The target is the chi subunit of DNA polymerase III from Alphaproteobacteria: MTEVLFYHLEHKPLDVVLPELLEKCFERDWKVYIQCQNKTSAQKIDKQLWSYKADSFLPHGLDDAPQGQRKNFDKEEYAQLQPILIGAEAHNPNNSSVRFLLEGSDVATEDIAQYQRVIVMFDGADEQSVNIARSQWKKFKALSGDVLSAITYWQQGASGRWEKMA

The starting design is an 85-residue minibinder: MKKVKDIKFDPDVRASVKFESPDGNTKMIVAKPAPNRFLVSVLDGDEKFWIIVKSLEELMKTLEELVEKYGLEFVSMREGSKFKN

A model of the two together, with the target as the first chain:
């Protein structure tokens, strides 16, 4: 059964919050797919994770991998091996159990059951992002109890702590 | 300062290692996501490349070459769970 979580970003930006959540996934040995709106956004997230902390790191790769300096003949294996895969496609090539939906990206209702968690993250200051998140909330909330174990909504308080709103 | 030869990979355990040049311009992440697979990812300025390596012997040789070429230093190592058969 799948847990769906909505994170309403308010005070800390995505480039701070996302790595914190990814650390928790990594500690649990969960494979992750981060779905962005487009390839440019995916490349931006990839670059941020290379420099996330001076004394720590998150192993990751791009779904649309760059050309290797040695022959790049096995892009499928490259994607399969990644604990964190970042892309803008509707597939799940690293067999992730956790899927992040960024910037209004979405997943088909028939594909939700494969994940342990689906995590929607959106900028609360962007009216279009909020409207998209409302539509996504309605869609996921309508899922049957055989698919959806929980749907929760979290908003960041002034202290940076997450507060459950629903 | 750890050298490449001092890094020990348990064949049954997920692991990853980060290296970085002193100026931070070159970074390398080595992941062992499967028993006989090592994924070496390098960011050199704006250029990226990767290598899939299928033995520990070849990995250690590859890491020695890259560390020397880019002047890399060990940053940290993370271990995960055991592989499930």
């Amino acid at each position: 059964m799948t847990e769906v979580l909505f994170y309403h970003l308010e005070h800390k930006p995505l480039d701070v919050v996302l790595p914190e959540l990814l650390e928790k996934c990594f500690e649990r040995d969960w494979k992750v797919y981060i779905q962005c709106q487009n390839k440019t956004s995916a490349q931006k997230i990839d670059k941020q994770l290379w420099s996330y902390k001076a004394d720590s790191f998150l192993p990751h790769g791009l779904d649309d991998a760059p050309q290797g300096q040695r022959k790049n003949f096995d892009k499928e294996e490259y994607a399969q091996l990644q604990p964190i895969l970042i892309g803008a496609e509707a597939h799940n090539p690293n067999n992730s159990s956790v899927r992040f939906l960024l910037e209004g990206s979405d997943v088909a209702t028939e594909d939700i059951a494969q994940y342990q968690r689906v995590i929607v993250m959106f900028d609360g200051a962007d009216e279009q992002s909020v409207n998209i998140a409302r539509s996504q909330w309605k869609k996921f909330k309508a899922l049957s109890g055989d698919v959806l174990s929980a749907i929760t909504y979290w908003q960041q308080g002034a202290s940076g702590r997450w507060e459950k709103m629903a | 300062m750890k050298k490449v030869k001092d890094i020990k990979f348990d064949p049954d355990v997920r692991a990853s290692v980060k290296f970085e040049s002193p100026d931070g311009n070159t970074k390398m992440i080595v992941a062992k996501p499967a028993p006989n697979r090592f994924l070496v990812s390098v960011l050199d300025g704006d250029e990226k490349f990767w290598i899939i390596v299928k033995s520990l012997e070849e990995l250690m040789k590859t890491l020695e070459e890259l560390v020397e070429k880019y002047g890399l230093e060990f940053v940290s190592m993370r271990e995960g769970s055991k592989f499930k058969n």

The binder lays its beta sheet across helices and loops of chi. One part of the site offers the nonpolar rings of target F26, W50, F57 and P59, flanked by the acidic E23 and D29. Another comprises the target helix bearing E77, Y78 and L81 and the loop before it.

All structures and binding effects described here are computed, not measured. Each variant makes one replacement in the binder and is compared with the running best, initially the starting design.

What does R14E, a charge reversal in the first strand, do?

Result: Predicted binding is far weaker. Binder R14 rests against target D29, whereas the glutamate variant cannot be placed reliably on the target. Repulsion between neighboring acids is a likely cause.

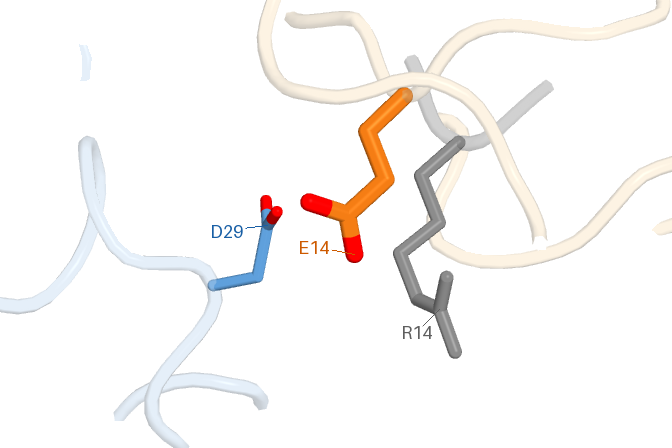
R14E beside target D29, with the old side chain in gray, the new one in orange and the target in blue. In every panel, a dashed line is a polar contact in that particular model; some don't hold up in repeat predictions, and the text doesn't count them.

How does R78K, in the fifth strand, fare?

Result: It is predicted to be deleterious. Binder R78 forms a salt bridge with target E23, lies against F26 and F57, and hydrogen-bonds to the F57 backbone. Lysine keeps only the F57 packing, and binder V75 loses touch with target D55. Positive charge alone seems a poor substitute for arginine's flat, hydrogen-bonding tip.

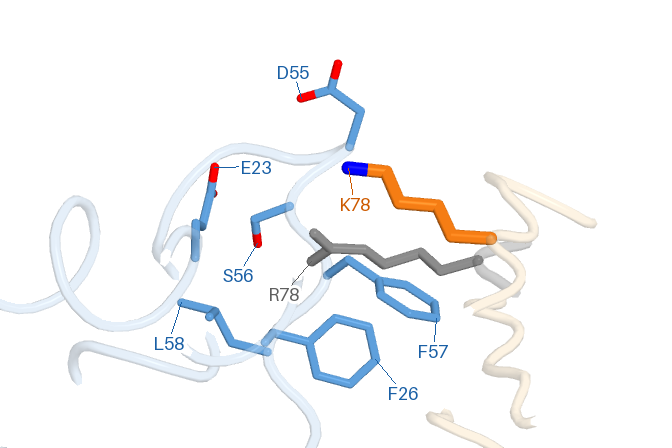
R78K with target E23, F26, D55 and F57.

What about L39V, in the third strand?

Result: Predicted binding is much weaker. Binder L39 reaches target Y78 and Q82, and with valine no dependable binding arrangement emerges. Valine is also hydrophobic but is a carbon shorter, so it may fail to span the gap.

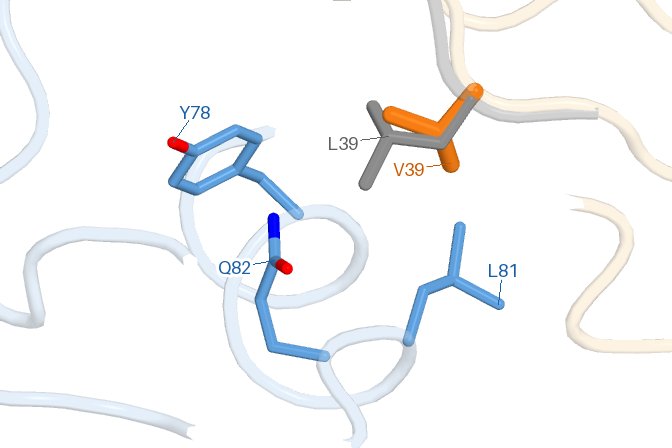
L39V laid onto the earlier design's pose, with target Y78, L81 and Q82.

What happens with S16Q, in the first strand?

Result: The replacement is predicted to be strongly deleterious. The binder's small serine sits against target F57, and glutamine leaves the complex uncertain. There is probably too little room for a longer polar side chain.

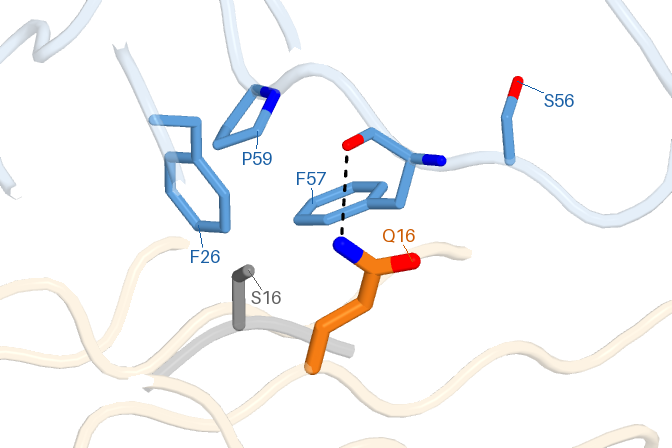
S16Q near target F26, F57 and P59.

How does the loop replacement P33M affect binding?

Result: Binding is predicted to be far weaker. Binder P33 touches target L81, while the methionine variant has no well-defined position on chi. Methionine could in principle pack against leucine, so the cost may lie in losing proline's hold on the loop's shape.

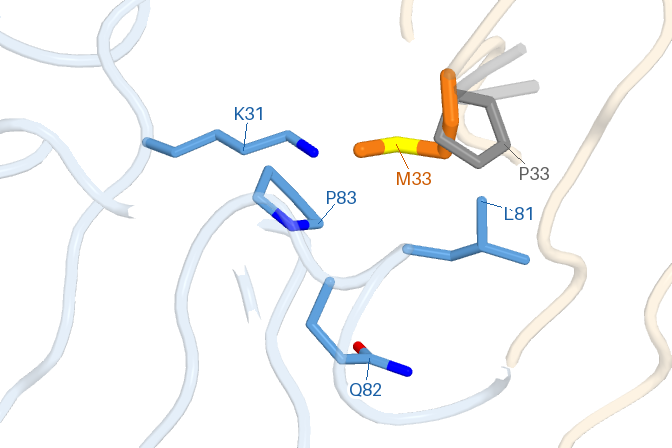
P33M with target K31, L81, Q82 and P83.

And P33E, at the same position?

Result: This too is predicted to be highly deleterious, with no trustworthy model of the complex. Glutamate would put a charge near the nonpolar target L81. Since such different side chains both fare badly, proline's compact, rigid ring probably matters in itself.

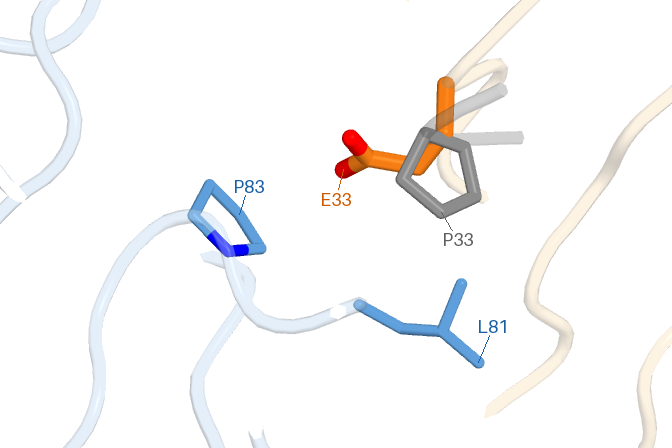
P33E beside target L81 and P83.

What comes of I29L, in the second strand?

Result: Predicted binding is weaker. Binder I29 nestles against target W50, F57 and P59. Leucine retains the aromatic partners but loses P59, and binder V75 parts from target D55. The side chains are isomers, which suggests that the position of the branch sets the fit.

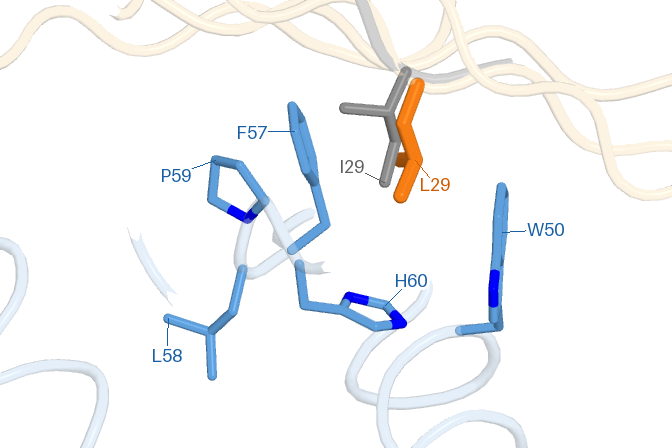
I29L among target W50, F57 and P59.

Back in the first strand, what does S16D do?

Result: It is predicted to be strongly deleterious. Where serine meets target F57, aspartate yields no credible docking. Holding a charged group against an aromatic ring, partly away from water, is likely to be costly.

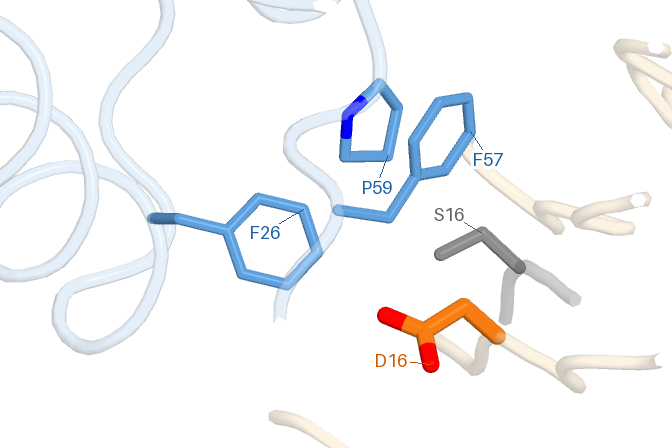
S16D with target F26, F57 and P59.

How does K18I, further along that strand, compare?

Result: Predicted binding is far weaker. Binder K18 lies along target F57, and the isoleucine variant cannot be positioned with confidence. Lysine may suit this spot because its flexible stem can cover the ring while its charged tip stays in water.

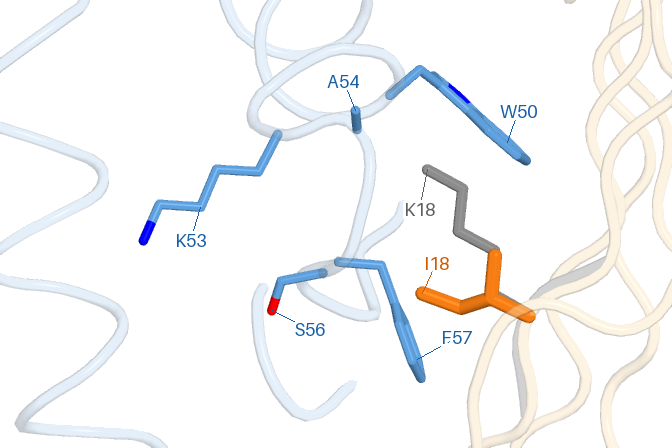
K18I laid onto the earlier design's pose, with target W50, K53 and F57.

What is the effect of R78S, in the fifth strand?

Result: The variant is predicted to bind much more weakly, and its placement is unresolved. Serine is presumably too short to reproduce arginine's links to target E23, F26 and F57. That fits the milder loss with lysine, which still reaches F57.

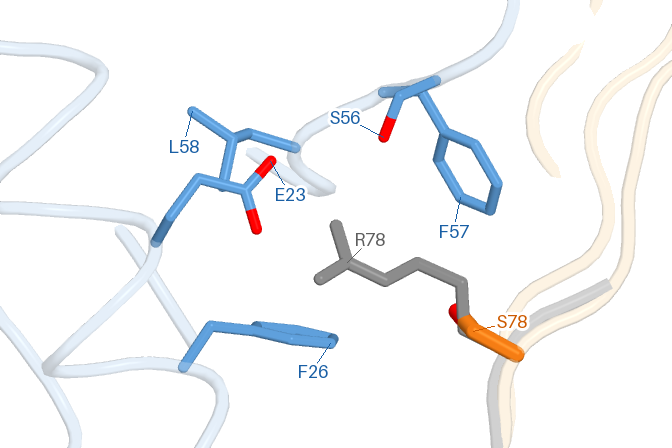
R78S laid onto the earlier design's pose, with target E23, F26 and F57.

What if the first strand takes an aromatic ring, with K18F?

Result: This is predicted to be severely deleterious. Phenylalanine might seem a natural partner for target F57, which lysine touches, yet no reliable complex appears. Together with K18I, this suggests that hydrophobicity cannot replace lysine's flexibility or charge.

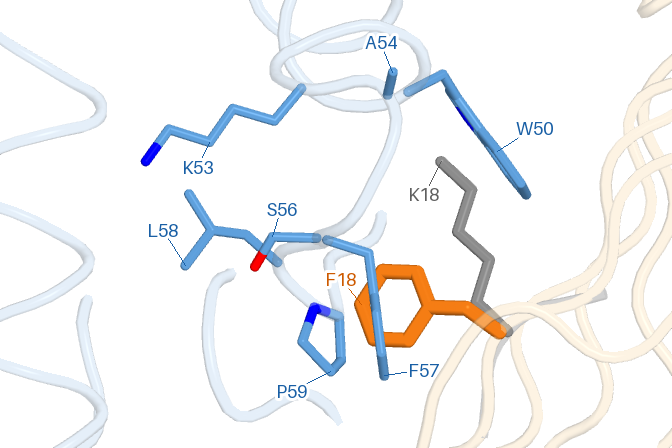
K18F laid onto the earlier design's pose, with target W50, K53, F57 and P59.

How does S16A, in the same strand, turn out?

Result: Predicted binding is stronger, and this variant becomes the running best. Alanine keeps the contact with target F57. Elsewhere, binder W50 gains packing against target Q67 and G68 and a backbone-to-backbone hydrogen bond with Q69, while binder V75 loses target D55.

Given the glutamine and aspartate outcomes, a small nonpolar side chain seems to suit the space beside target F57. It may also let the sheet settle differently, which would account for the distant changes.

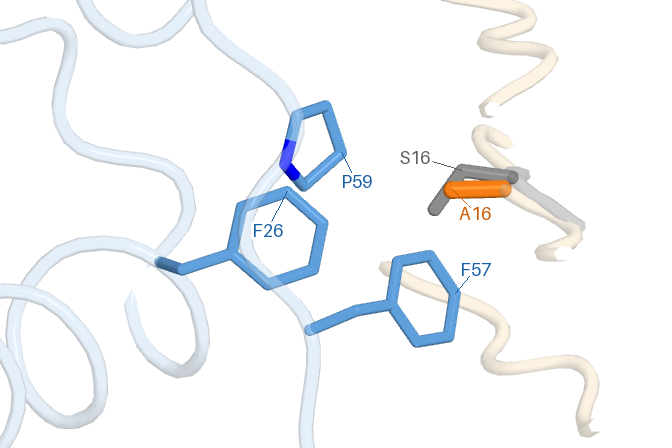
S16A beside target F26, F57 and P59.

With S16A carried forward, what does E58Q do in the binder's helix?

Result: It is predicted to be strongly deleterious. Binder E58 only grazes target R70, yet glutamine leaves the binding geometry in doubt. So slight a contact does not explain the loss, though attraction between opposite charges can act without close packing.

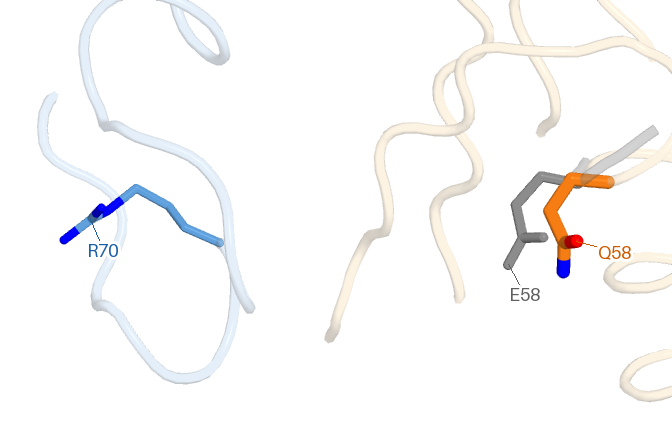
E58Q next to target R70.

What follows from I51P, in the fourth strand?

Result: The replacement is predicted to be neutral and is not kept. Proline touches target R70, as isoleucine does. Binder A16, K27 and L39 gain contacts with target P59, S51 and L81, respectively. Meanwhile, binder K48 loses its salt bridge to target D46 and its packing against P66, and binder W50 loses a hydrogen bond to the target P66 backbone. The gains and losses appear to cancel.

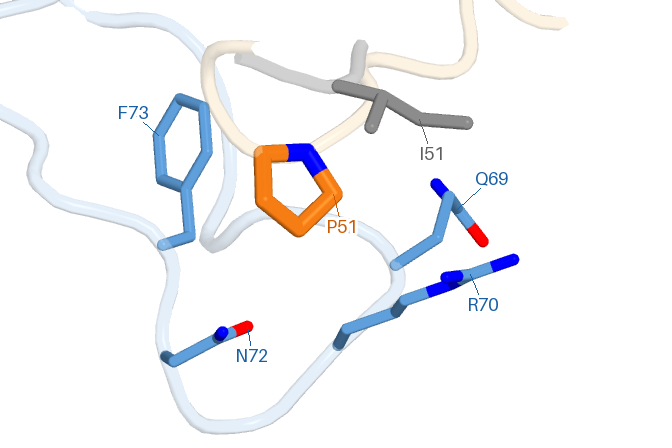
I51P with target Q69, R70, N72 and F73.

How does R37H, in a binder loop, perform?

Result: Predicted binding is much weaker. Binder R37 makes a salt bridge with target E77 and leans on L81. Histidine preserves the L81 contact but offers E77 only a hydrogen bond. A new salt bridge between binder R14 and target D29 does not make up the difference. Being shorter and mostly uncharged, histidine is probably a poorer partner for the acid.

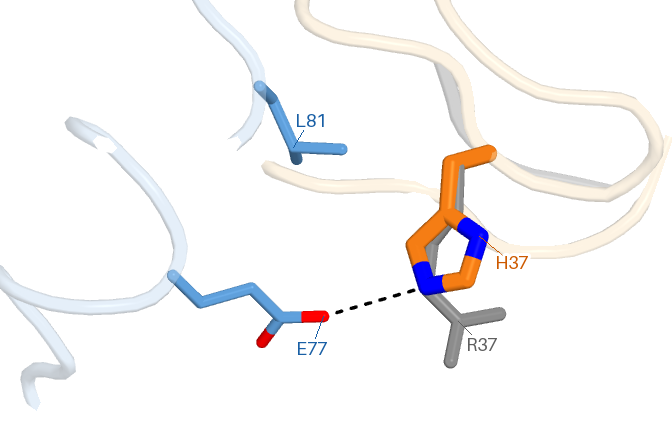
R37H beside target E77 and L81.

What does W50Y do in the binder's fourth strand?

Result: It is predicted to be beneficial and joins S16A in the running best. The binder's tryptophan touches target P66, Q67, G68, F73, D74 and Y78, and hydrogen-bonds to the backbones of P66 and Q69. Tyrosine confines its packing to P66, F73 and Y78 and drops the P66 hydrogen bond, but its backbone now pairs with those of both Q67 and Q69.

Nearby, binder L39 gains target L81 and binder I52 gains target F73, while binder K48 loses target P66. The smaller ring may let the strand fit more closely against the target loop.

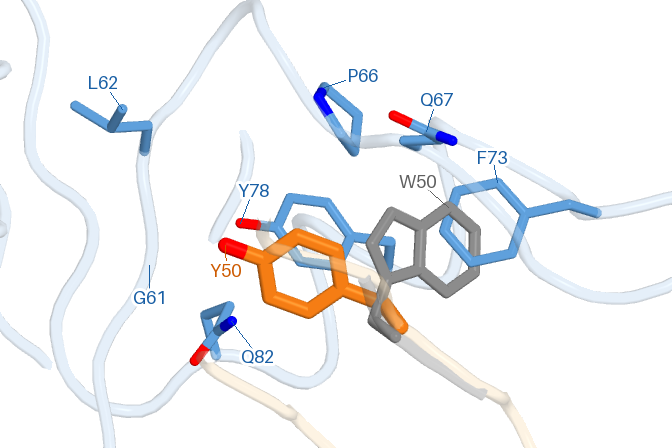
Binder W50Y with target P66, Q67, F73 and Y78.

What about K27R, in the second strand?

Result: Predicted binding is essentially unchanged, so lysine stays. Both side chains lie against target W50, and arginine adds a hydrogen bond to its backbone. That bond may gain little because it replaces bonds to water.

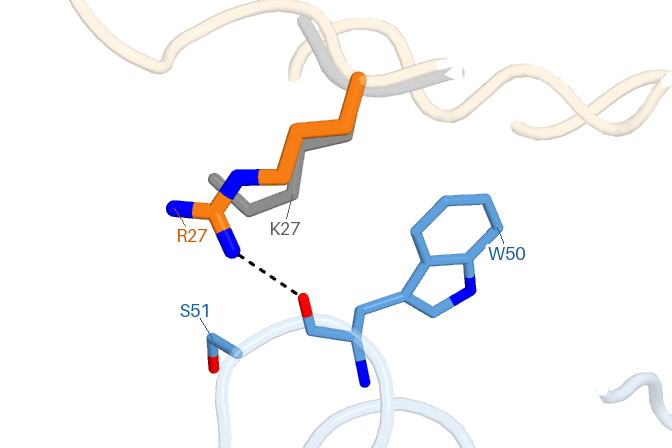
K27R beside target W50 and S51.

The best design overall is S16A + W50Y, with predicted binding far stronger than that of the starting design and a confidently modelled interface: MKKVKDIKFDPDVRAAVKFESPDGNTKMIVAKPAPNRFLVSVLDGDEKFYIIVKSLEELMKTLEELVEKYGLEFVSMREGSKFKN

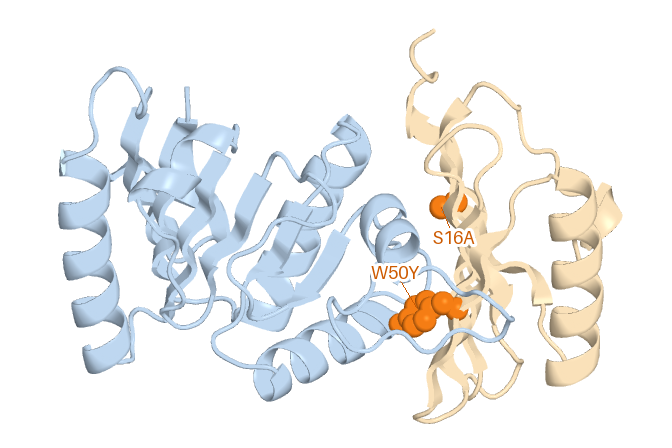
The final complex, with the target in pale blue, the binder in pale orange and the S16A + W50Y side chains as orange spheres.

Around target W50, F57 and P59, the predictions favor closely matched shapes. The binder does best with a small nonpolar alanine at 16, isoleucine rather than leucine at 29, and a flexible lysine at 18. Against the target helix and its preceding loop, they favor leucine's reach at binder position 39, proline at 33, and tyrosine at 50, where the backbone pairs with the target loop. Binder I52 adds hydrophobic packing there, though no variant tests it.

Around this packing, the predictions favor complementary charges: binder arginines at 78, 37 and 14 facing target E23, E77 and D29, respectively, and binder E58, which forms a salt bridge with target R70 in the final model. Binder positions 27 and 51 tolerate arginine and proline, respectively, without predicted gain. The changes to avoid are removing or reversing those charges, trading R78 even for lysine, putting longer or charged side chains at 16 or bulky hydrophobic ones at 18, shortening L39, and giving up the proline at 33.